# Fitting a Helical Minibinder to a DMP19 Domain

A tryptophan sits in a largely helical patch of the target, a DNA mimic protein DMP19 C-terminal domain-containing protein from Bacillota. It shares this surface with tyrosines, a methionine and several acidic residues. The binder facing it has 66 residues and three helices.

Target sequence: MNFIDKAYEQHLTGDDFLQAMSNIYAEPEVYKILNKYPTFVADVILIIDYDTALQMDGLDDVISGNLSSRYTEIVAALERCGAQQEASILKRAKELYNTNRDSYDEEYDAIFNQIALHNDYDGFWDIIRAYIDKNLH

Starting binder: SRIDWYVNKLALQLLDKPDDPKEDRDYVKEKFSSLNLTEEEVDEAVEKIREAKKEIKENLEKFYSQ

Co-folded model of the target and the binder:
Amino acid sequence: MNFIDKAYEQHLTGDDFLQAMSNIYAEPEVYKILNKYPTFVADVILIIDYDTALQMDGLDDVISGNLSSRYTEIVAALERCGAQQEASILKRAKELYNTNRDSYDEEYDAIFNQIALHNDYDGFWDIIRAYIDKNLH
Amino acid sequence: SRIDWYVNKLALQLLDKPDDPKEDRDYVKEKFSSLNLTEEEVDEAVEKIREAKKEIKENLEKFYSQ
């Protein structure tokens, strides 16, 4: 029984469910079977990885680095959960990176300071917890 | 906590490398530089990484034995 099945069996909600999804790093083969679960489960796991990448590797990791291959999926997950401001900031950063690299480099710190990690981090996770509870019935 | 998420991800990144407390400590300091960890917190994170690597290896064995 994997960590997703355990979370459902234990009737976890809100932050408890969110914390349980971080077990993706302890059971990484679960990535291969995420399509067997409701879409919101994969969204939450991807948002956890987005946050971890910001903390460990910075905004560049999402825009041009290792996690950039998941950029479109990250934006979609943020939009589905209701984090429209975060999605908007990422879209602005990506567009700037693609069209005016000098401006991107110049504005990088300002953009990163607008990301939820540095601007209302608790409010960002309130949105994610509400998304979880909405989808759990 | 958020630190446990980062420790587990770092353990996954280091999974195939031998445990090396000195190198692992330097890597924790590098990856978590924005958290301003104390030396004690760095040492705790290194130990948690070692424990997490063991758990991940056990979970992989279980997964592929099913």

All structures and changes in binding described here come from computation, not measurement. Each variant is made from the best design so far, called the template, and compared with it. Substitutions are always in the binder.

## Helix 3 and the polar face of helix 1

The predicted change in binding for Glu55 to Phe together with Ile56 to Leu is a large decrease. In the template, these helix 3 residues lie by the target's Ala26, with Ile56 resting on it and Glu55 only grazing it. The variant cannot be placed reliably on the target, and neither substitution can be blamed alone.

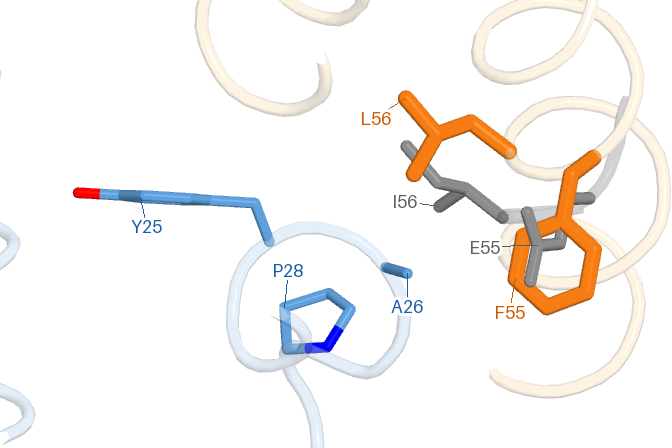
Ile56 to Leu and Glu55 to Phe, with old side chains gray, new ones orange, and target Tyr25, Ala26 and Pro28 blue. The close-ups each come from a single predicted structure, whose polar contacts are dashed; the text counts only contacts that most of the models share.

Incorporating Tyr6 to Ile is expected to reduce affinity. Tyr6, on helix 1, hydrogen bonds to the target's Asp51 and Gln55 and lies against its Thr52. Isoleucine has neither the reach nor the hydroxyl for this arrangement, which may explain why no dependable binding geometry emerges.

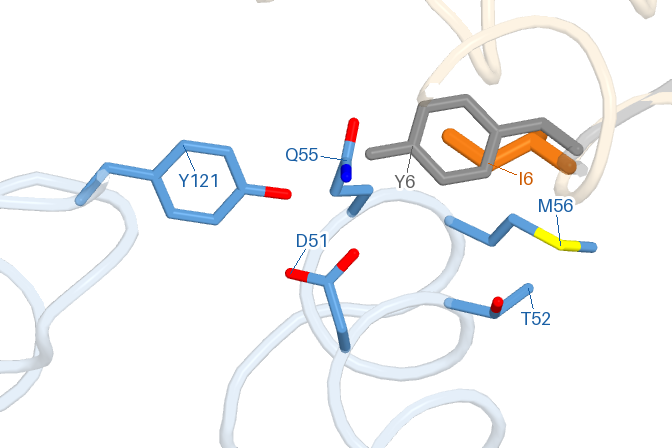
Tyr6 to Ile, with target Asp51, Thr52, Gln55, Met56 and Tyr121.

Phe63 to Tyr, compared with the template, is predicted to enhance affinity. Either ring on helix 3 rests against the target's Glu29, and the more polar tyrosine plausibly suits that charged neighbor better. Elsewhere, binder Ser34 gains a hydrogen bond to target Gln55, while binder Arg2 loses its hydrogen bond to target Tyr121 and binder Lys9 its salt bridge to target Asp49. This mixed exchange does not fully explain the gain. The variant becomes the template.

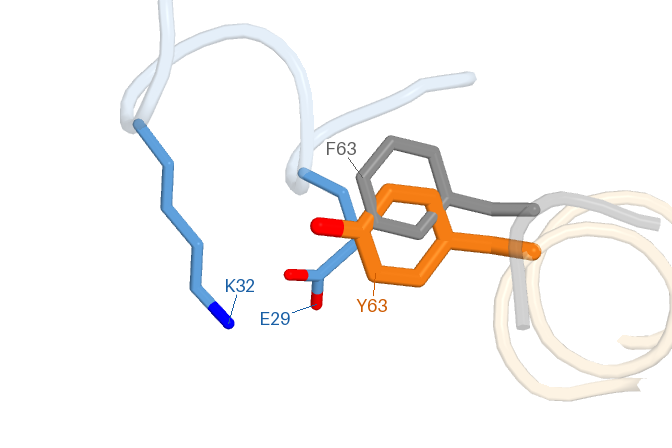
Phe63 to Tyr, with target Glu29 and Lys32.

## Around the target's Gln55 and Met56

Computationally, the binder carrying Leu35 to Phe and Ile56 to Thr binds more favorably than the template. On helix 2, Leu35 hardly reaches the target's Gln55, whereas the larger phenylalanine settles against it. On helix 3, threonine keeps the contact with target Ala26 and adds target Pro28. Either substitution could supply the benefit, and both are carried forward.

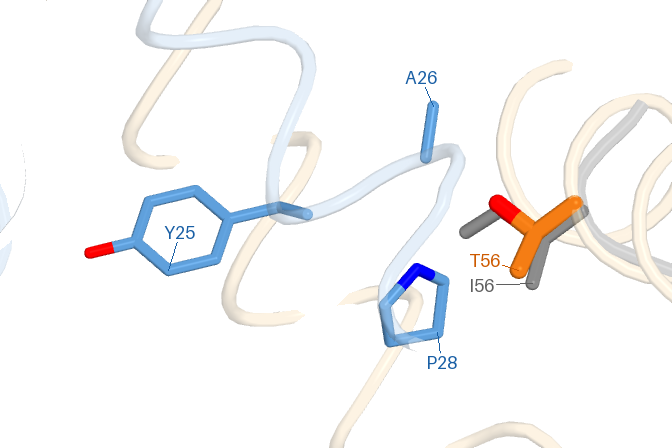
Ile56 to Thr, with target Tyr25, Ala26 and Pro28.

Against the new template, Tyr6 to Phe is predicted to give a far poorer binder. The ring still meets the target's Thr52 and Gln55, but the hydrogen bonds to its Asp51, Gln55 and Tyr121 disappear. Binder Arg2 also leaves target Trp125, and binder Lys9 leaves target Thr52. Since the substitution removes only a hydroxyl, that group appears to anchor helix 1, consistent with the earlier isoleucine result.

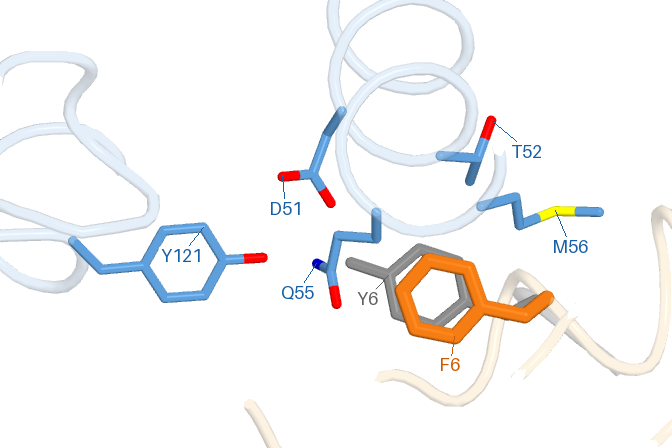
Tyr6 to Phe, with target Asp51, Thr52, Gln55, Met56 and Tyr121.

If Lys9 to Gly is introduced, the predicted verdict is impaired binding. Lysine lies along the target's Tyr25, Thr52 and Met56, while glycine merely brushes Tyr25. The hydrocarbon stem of a lysine can serve as a packing surface, and losing it probably matters here. Glycine may also loosen the helix.

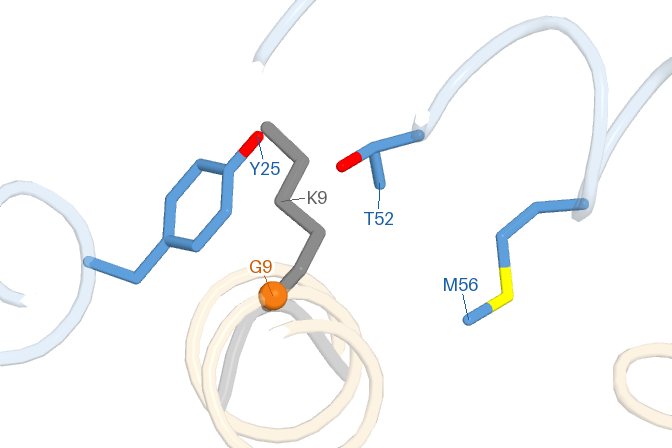
Lys9 to Gly, with target Tyr25, Thr52 and Met56.

For Phe35 to His, the computed change in binding is a decrease. Histidine replaces packing against the target's Gln55 with a hydrogen bond to the same residue. A new hydrogen bond need not be a gain, because its partners must first give up water. The nonpolar ring seems more useful here.

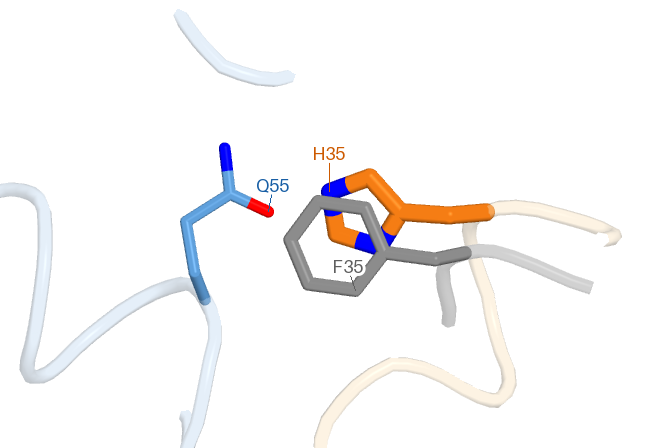
Phe35 to His, with target Gln55.

## The target's surface from Tyr25 to Glu29

Incorporating Tyr64 to His is predicted to lower affinity. Tyr64, near the end of helix 3, both touches and hydrogen bonds to the target's Glu29. Histidine holds no lasting contact, probably because it is shorter. Binder Trp5 gains hydrogen bonds to target Gln19 and Ser22, but these evidently do not compensate.

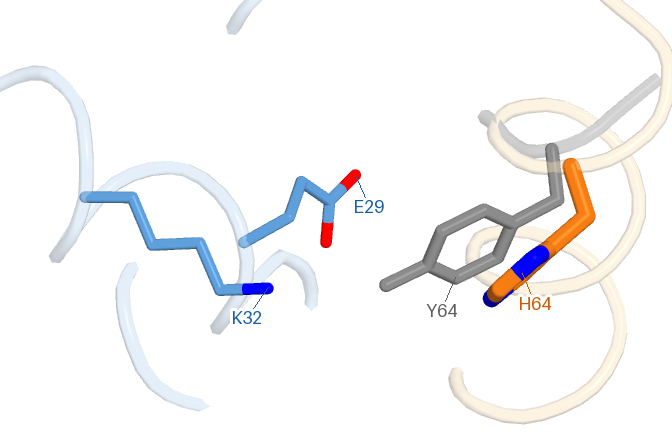
Tyr64 to His, with target Glu29 and Lys32.

Leu12 to Phe, compared with the template, is predicted to leave affinity about the same. Both side chains cover the target's Tyr25 and Pro28, suggesting that this helix 1 position accepts extra hydrophobic bulk without rewarding it. Nearby, target Met56 trades contact with binder Lys9 for binder Tyr6. The template keeps leucine.

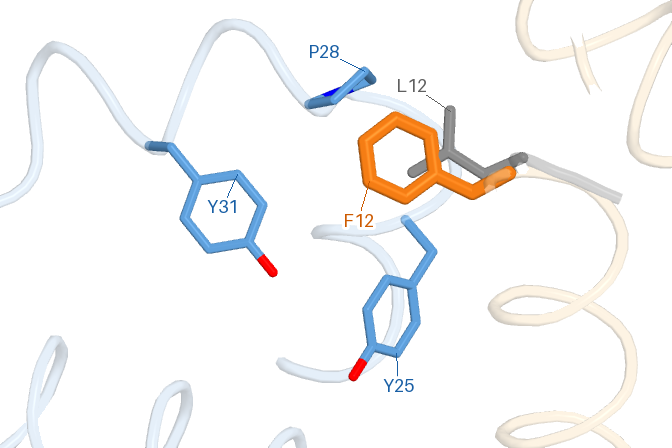
Leu12 to Phe, with target Tyr25, Pro28 and Tyr31.

Computationally, the binder carrying Ser1 to Phe and Leu12 to Lys binds far less favorably than the template. Ser1 only skims the target's Gln19, whereas Leu12 sits on its Tyr25 and Pro28. No reliable complex is obtained. A charge against those rings is a reasonable suspect, although this pair cannot separate the substitutions.

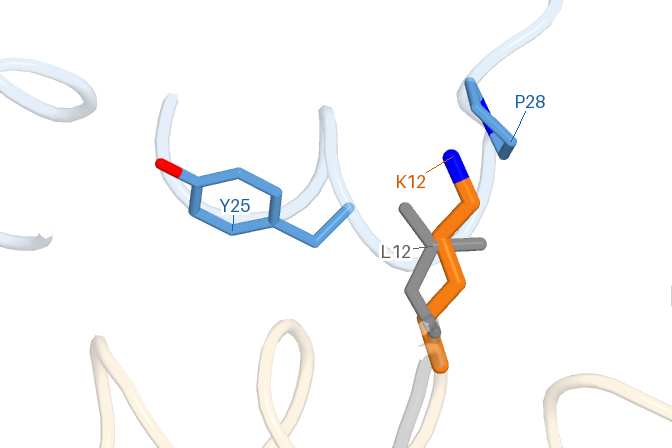
Leu12 to Lys, with target Tyr25 and Pro28.

Against the template, Thr56 to Leu is predicted to make a poorer binder. Both residues meet the target's Ala26 and Pro28, so the contacts do not explain the loss. The smaller, more polar threonine may simply fit this spot more comfortably.

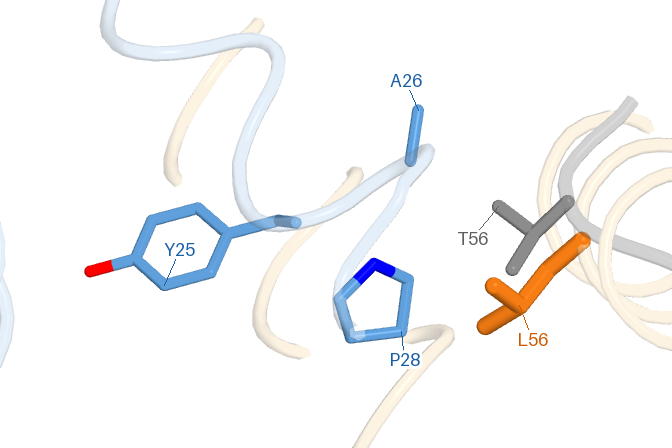
Thr56 to Leu, with target Tyr25, Ala26 and Pro28.

If Leu12 to Lys is introduced alone, the expected result is severe impairment. With the leucine gone from the target's Tyr25 and Pro28, the binder again finds no convincing placement. Lysine is therefore damaging without any change at Ser1. Since phenylalanine is tolerated, position 12 appears to need hydrophobic character more than an exact shape.

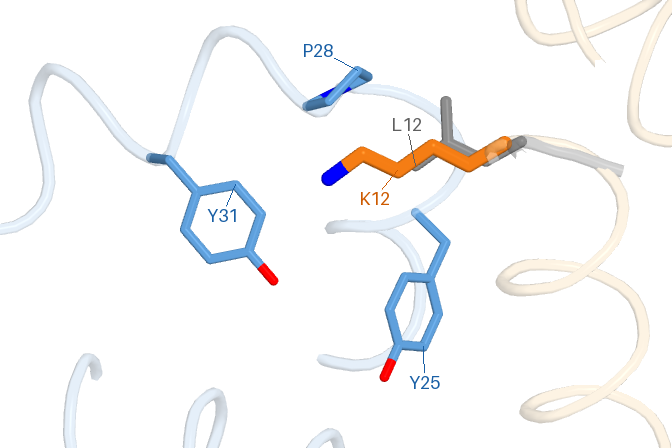
Leu12 to Lys, with target Tyr25, Pro28 and Tyr31.

## Near the target's Ile48 and Trp125

The modelled change in binding for Lys9 to Arg is a decrease. Where lysine lies along the target's Tyr25, Thr52 and Met56, arginine forms a salt bridge with target Asp51, hydrogen bonds to target Thr52 and the Ile48 backbone, and leans on target Tyr121. These contacts look attractive, but the binder now sits differently on the target. Arginine may compete for partners that binder Tyr6 uses in the template, so conserving charge need not conserve the interface.

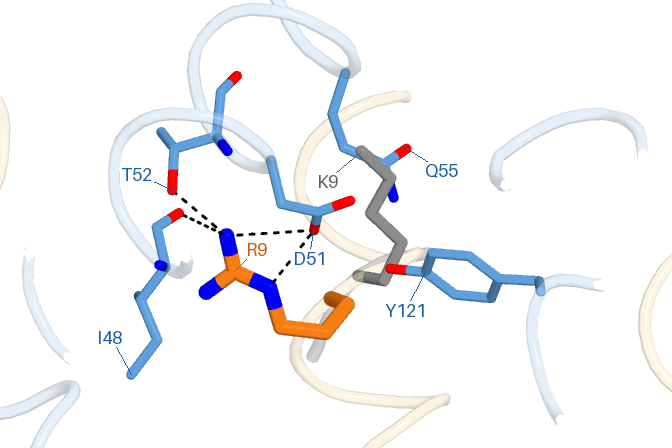
Lys9 to Arg, with the old binder laid onto the new pose beside target Ile48, Asp51, Thr52, Gln55 and Tyr121.

Incorporating Trp5 to Leu and Phe32 to Leu is expected to boost affinity. Leu5 retains the tryptophan's contacts with target Ile48 and Trp125 but gives up target Leu18 and Ser22. On helix 2, position 32 shifts from target Met56 to Gln55. Binder Asn8 gains hydrogen bonds to the target's Asn23 and Ser22 backbone, although binder Arg2 parts from target Trp125 and binder Leu12 from target Pro28. Smaller side chains may let the helices seat better, but their contributions cannot be separated. Both enter the template.

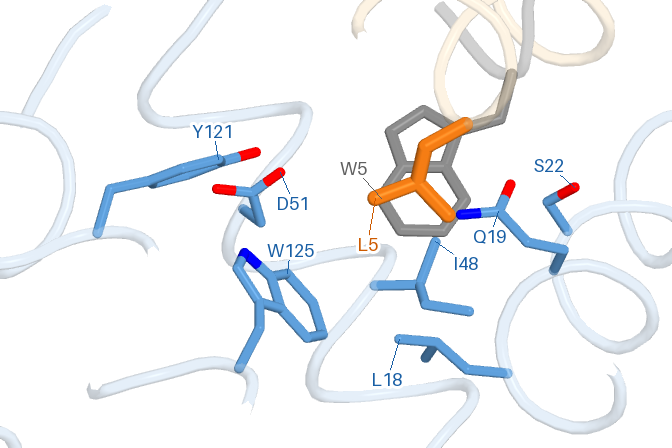
Trp5 to Leu, with target residues including Leu18, Ser22, Ile48 and Trp125.

Leu5 to Lys, compared with this template, is predicted to reduce affinity. Lysine still lies against the target's Trp125 but no longer meets its Ile48, and binder Asn8 loses its bond to the target's Ser22 backbone. A branched, nonpolar tip seems to suit these hydrophobic residues better than a flexible, charged one.

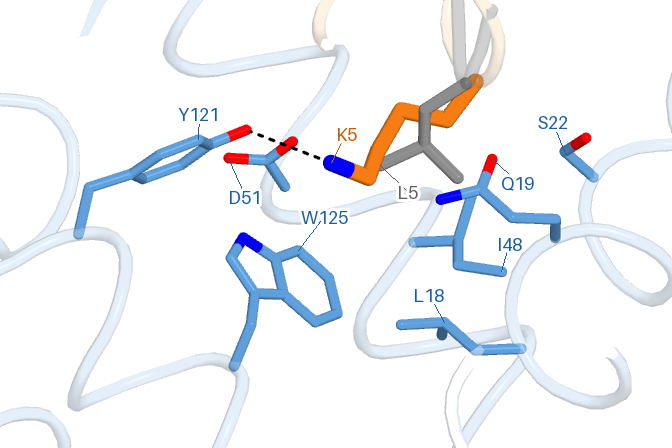
Leu5 to Lys, with target residues including Ser22, Ile48 and Trp125.

## The binder's periphery and helix 3

Computationally, the binder carrying Leu37 to Phe binds much less favorably than the template. Leu37 lies in a loop and makes no persistent contact with the target, yet the variant has no trustworthy binding geometry. Interface contacts offer no explanation, though the larger ring might disturb the binder's own fold.

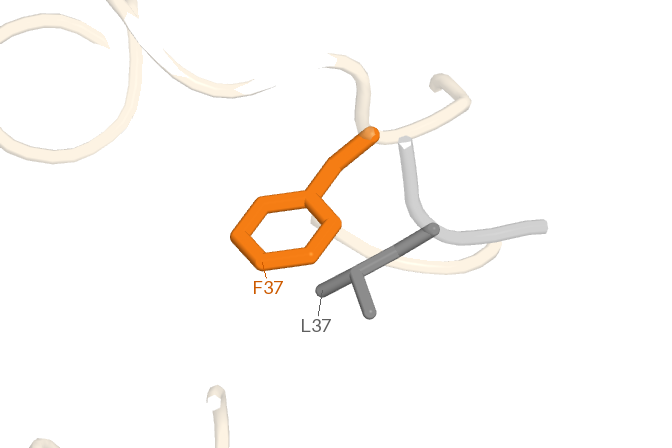
Leu37 to Phe, with no target residue near enough to be drawn.

Against the template, Leu60 to Ala is predicted to yield a better binder. Alanine abandons the leucine's contact with target Pro28, and binder Tyr64 loses its hydrogen bond to target Glu29. In exchange, binder Tyr63 rests against target Glu27 and hydrogen bonds to it, while the backbone of binder Leu5 bonds to target Gln19. Removing bulk may allow other residues to settle closer. Ala60 is carried forward.

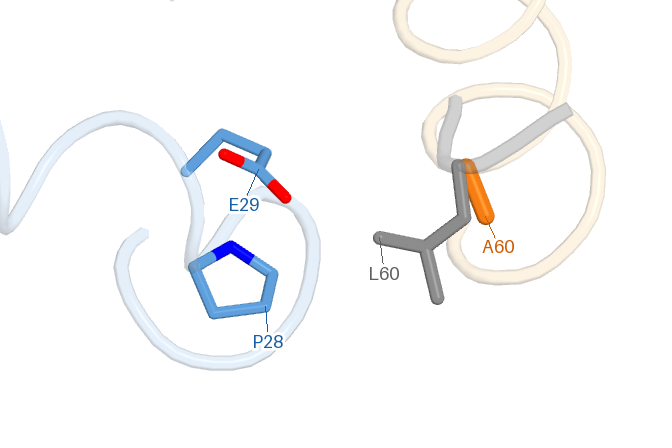
Leu60 to Ala, with target Pro28 and Glu29.

If Asp24 to Met and Thr56 to Ile are introduced, the predicted verdict is weaker binding. Position 24, on helix 2, has no stable target contact in either form, and position 56 keeps its contact with target Ala26. However, binder Asn59 loses its hydrogen bond to the target's Ala26 backbone and its contact with target Glu27, and binder Leu12 leaves target Tyr25. The result fits a preference for threonine at 56, although Met24 may also contribute. Neither substitution is kept.

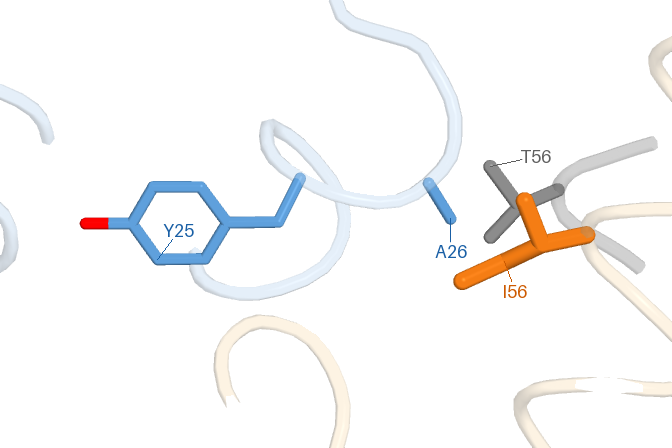
Thr56 to Ile, with target Tyr25 and Ala26.

## The whole interface

The best design combines Trp5 to Leu, Phe32 to Leu, Leu35 to Phe, Ile56 to Thr, Leu60 to Ala and Phe63 to Tyr. It is predicted to bind far better than the starting binder, and its interface is modelled with confidence.

Final binder: SRIDLYVNKLALQLLDKPDDPKEDRDYVKEKLSSFNLTEEEVDEAVEKIREAKKETKENAEKYYSQ

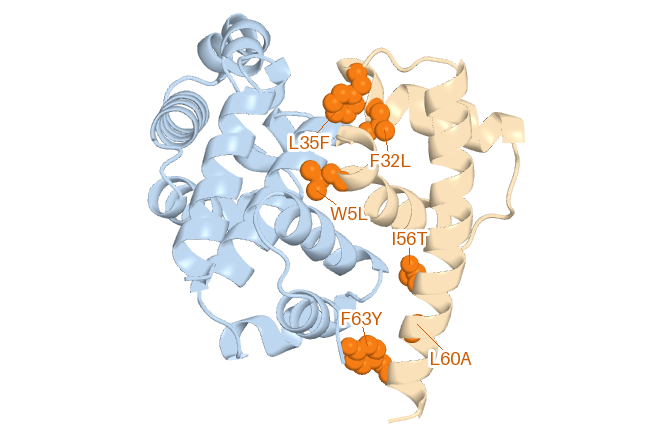
The final complex, with the target pale blue, the binder pale orange, and side chains that differ from the start as orange spheres.

On binder helix 1, the predictions favor tyrosine at 6, whose hydroxyl reaches target Asp51 and Tyr121. They favor nonpolar side chains at 5, against target Ile48 and Trp125, and at 12, against target Tyr25. Lysine at 9 is preferred to glycine or arginine, and binder Asn8 supplies hydrogen bonds, though it is never varied.

On helix 2, they favor phenylalanine over histidine at 35, facing target Gln55. Leucine at 32 has support only in combination with Leu5. On helix 3, they favor small residues, threonine at 56 and alanine at 60, followed by tyrosines at 63 and 64 toward the target's acidic Glu27 and Glu29.

The predictions argue most strongly against removing the hydroxyl at binder position 6, placing lysine at 12, or putting phenylalanine in the loop at 37.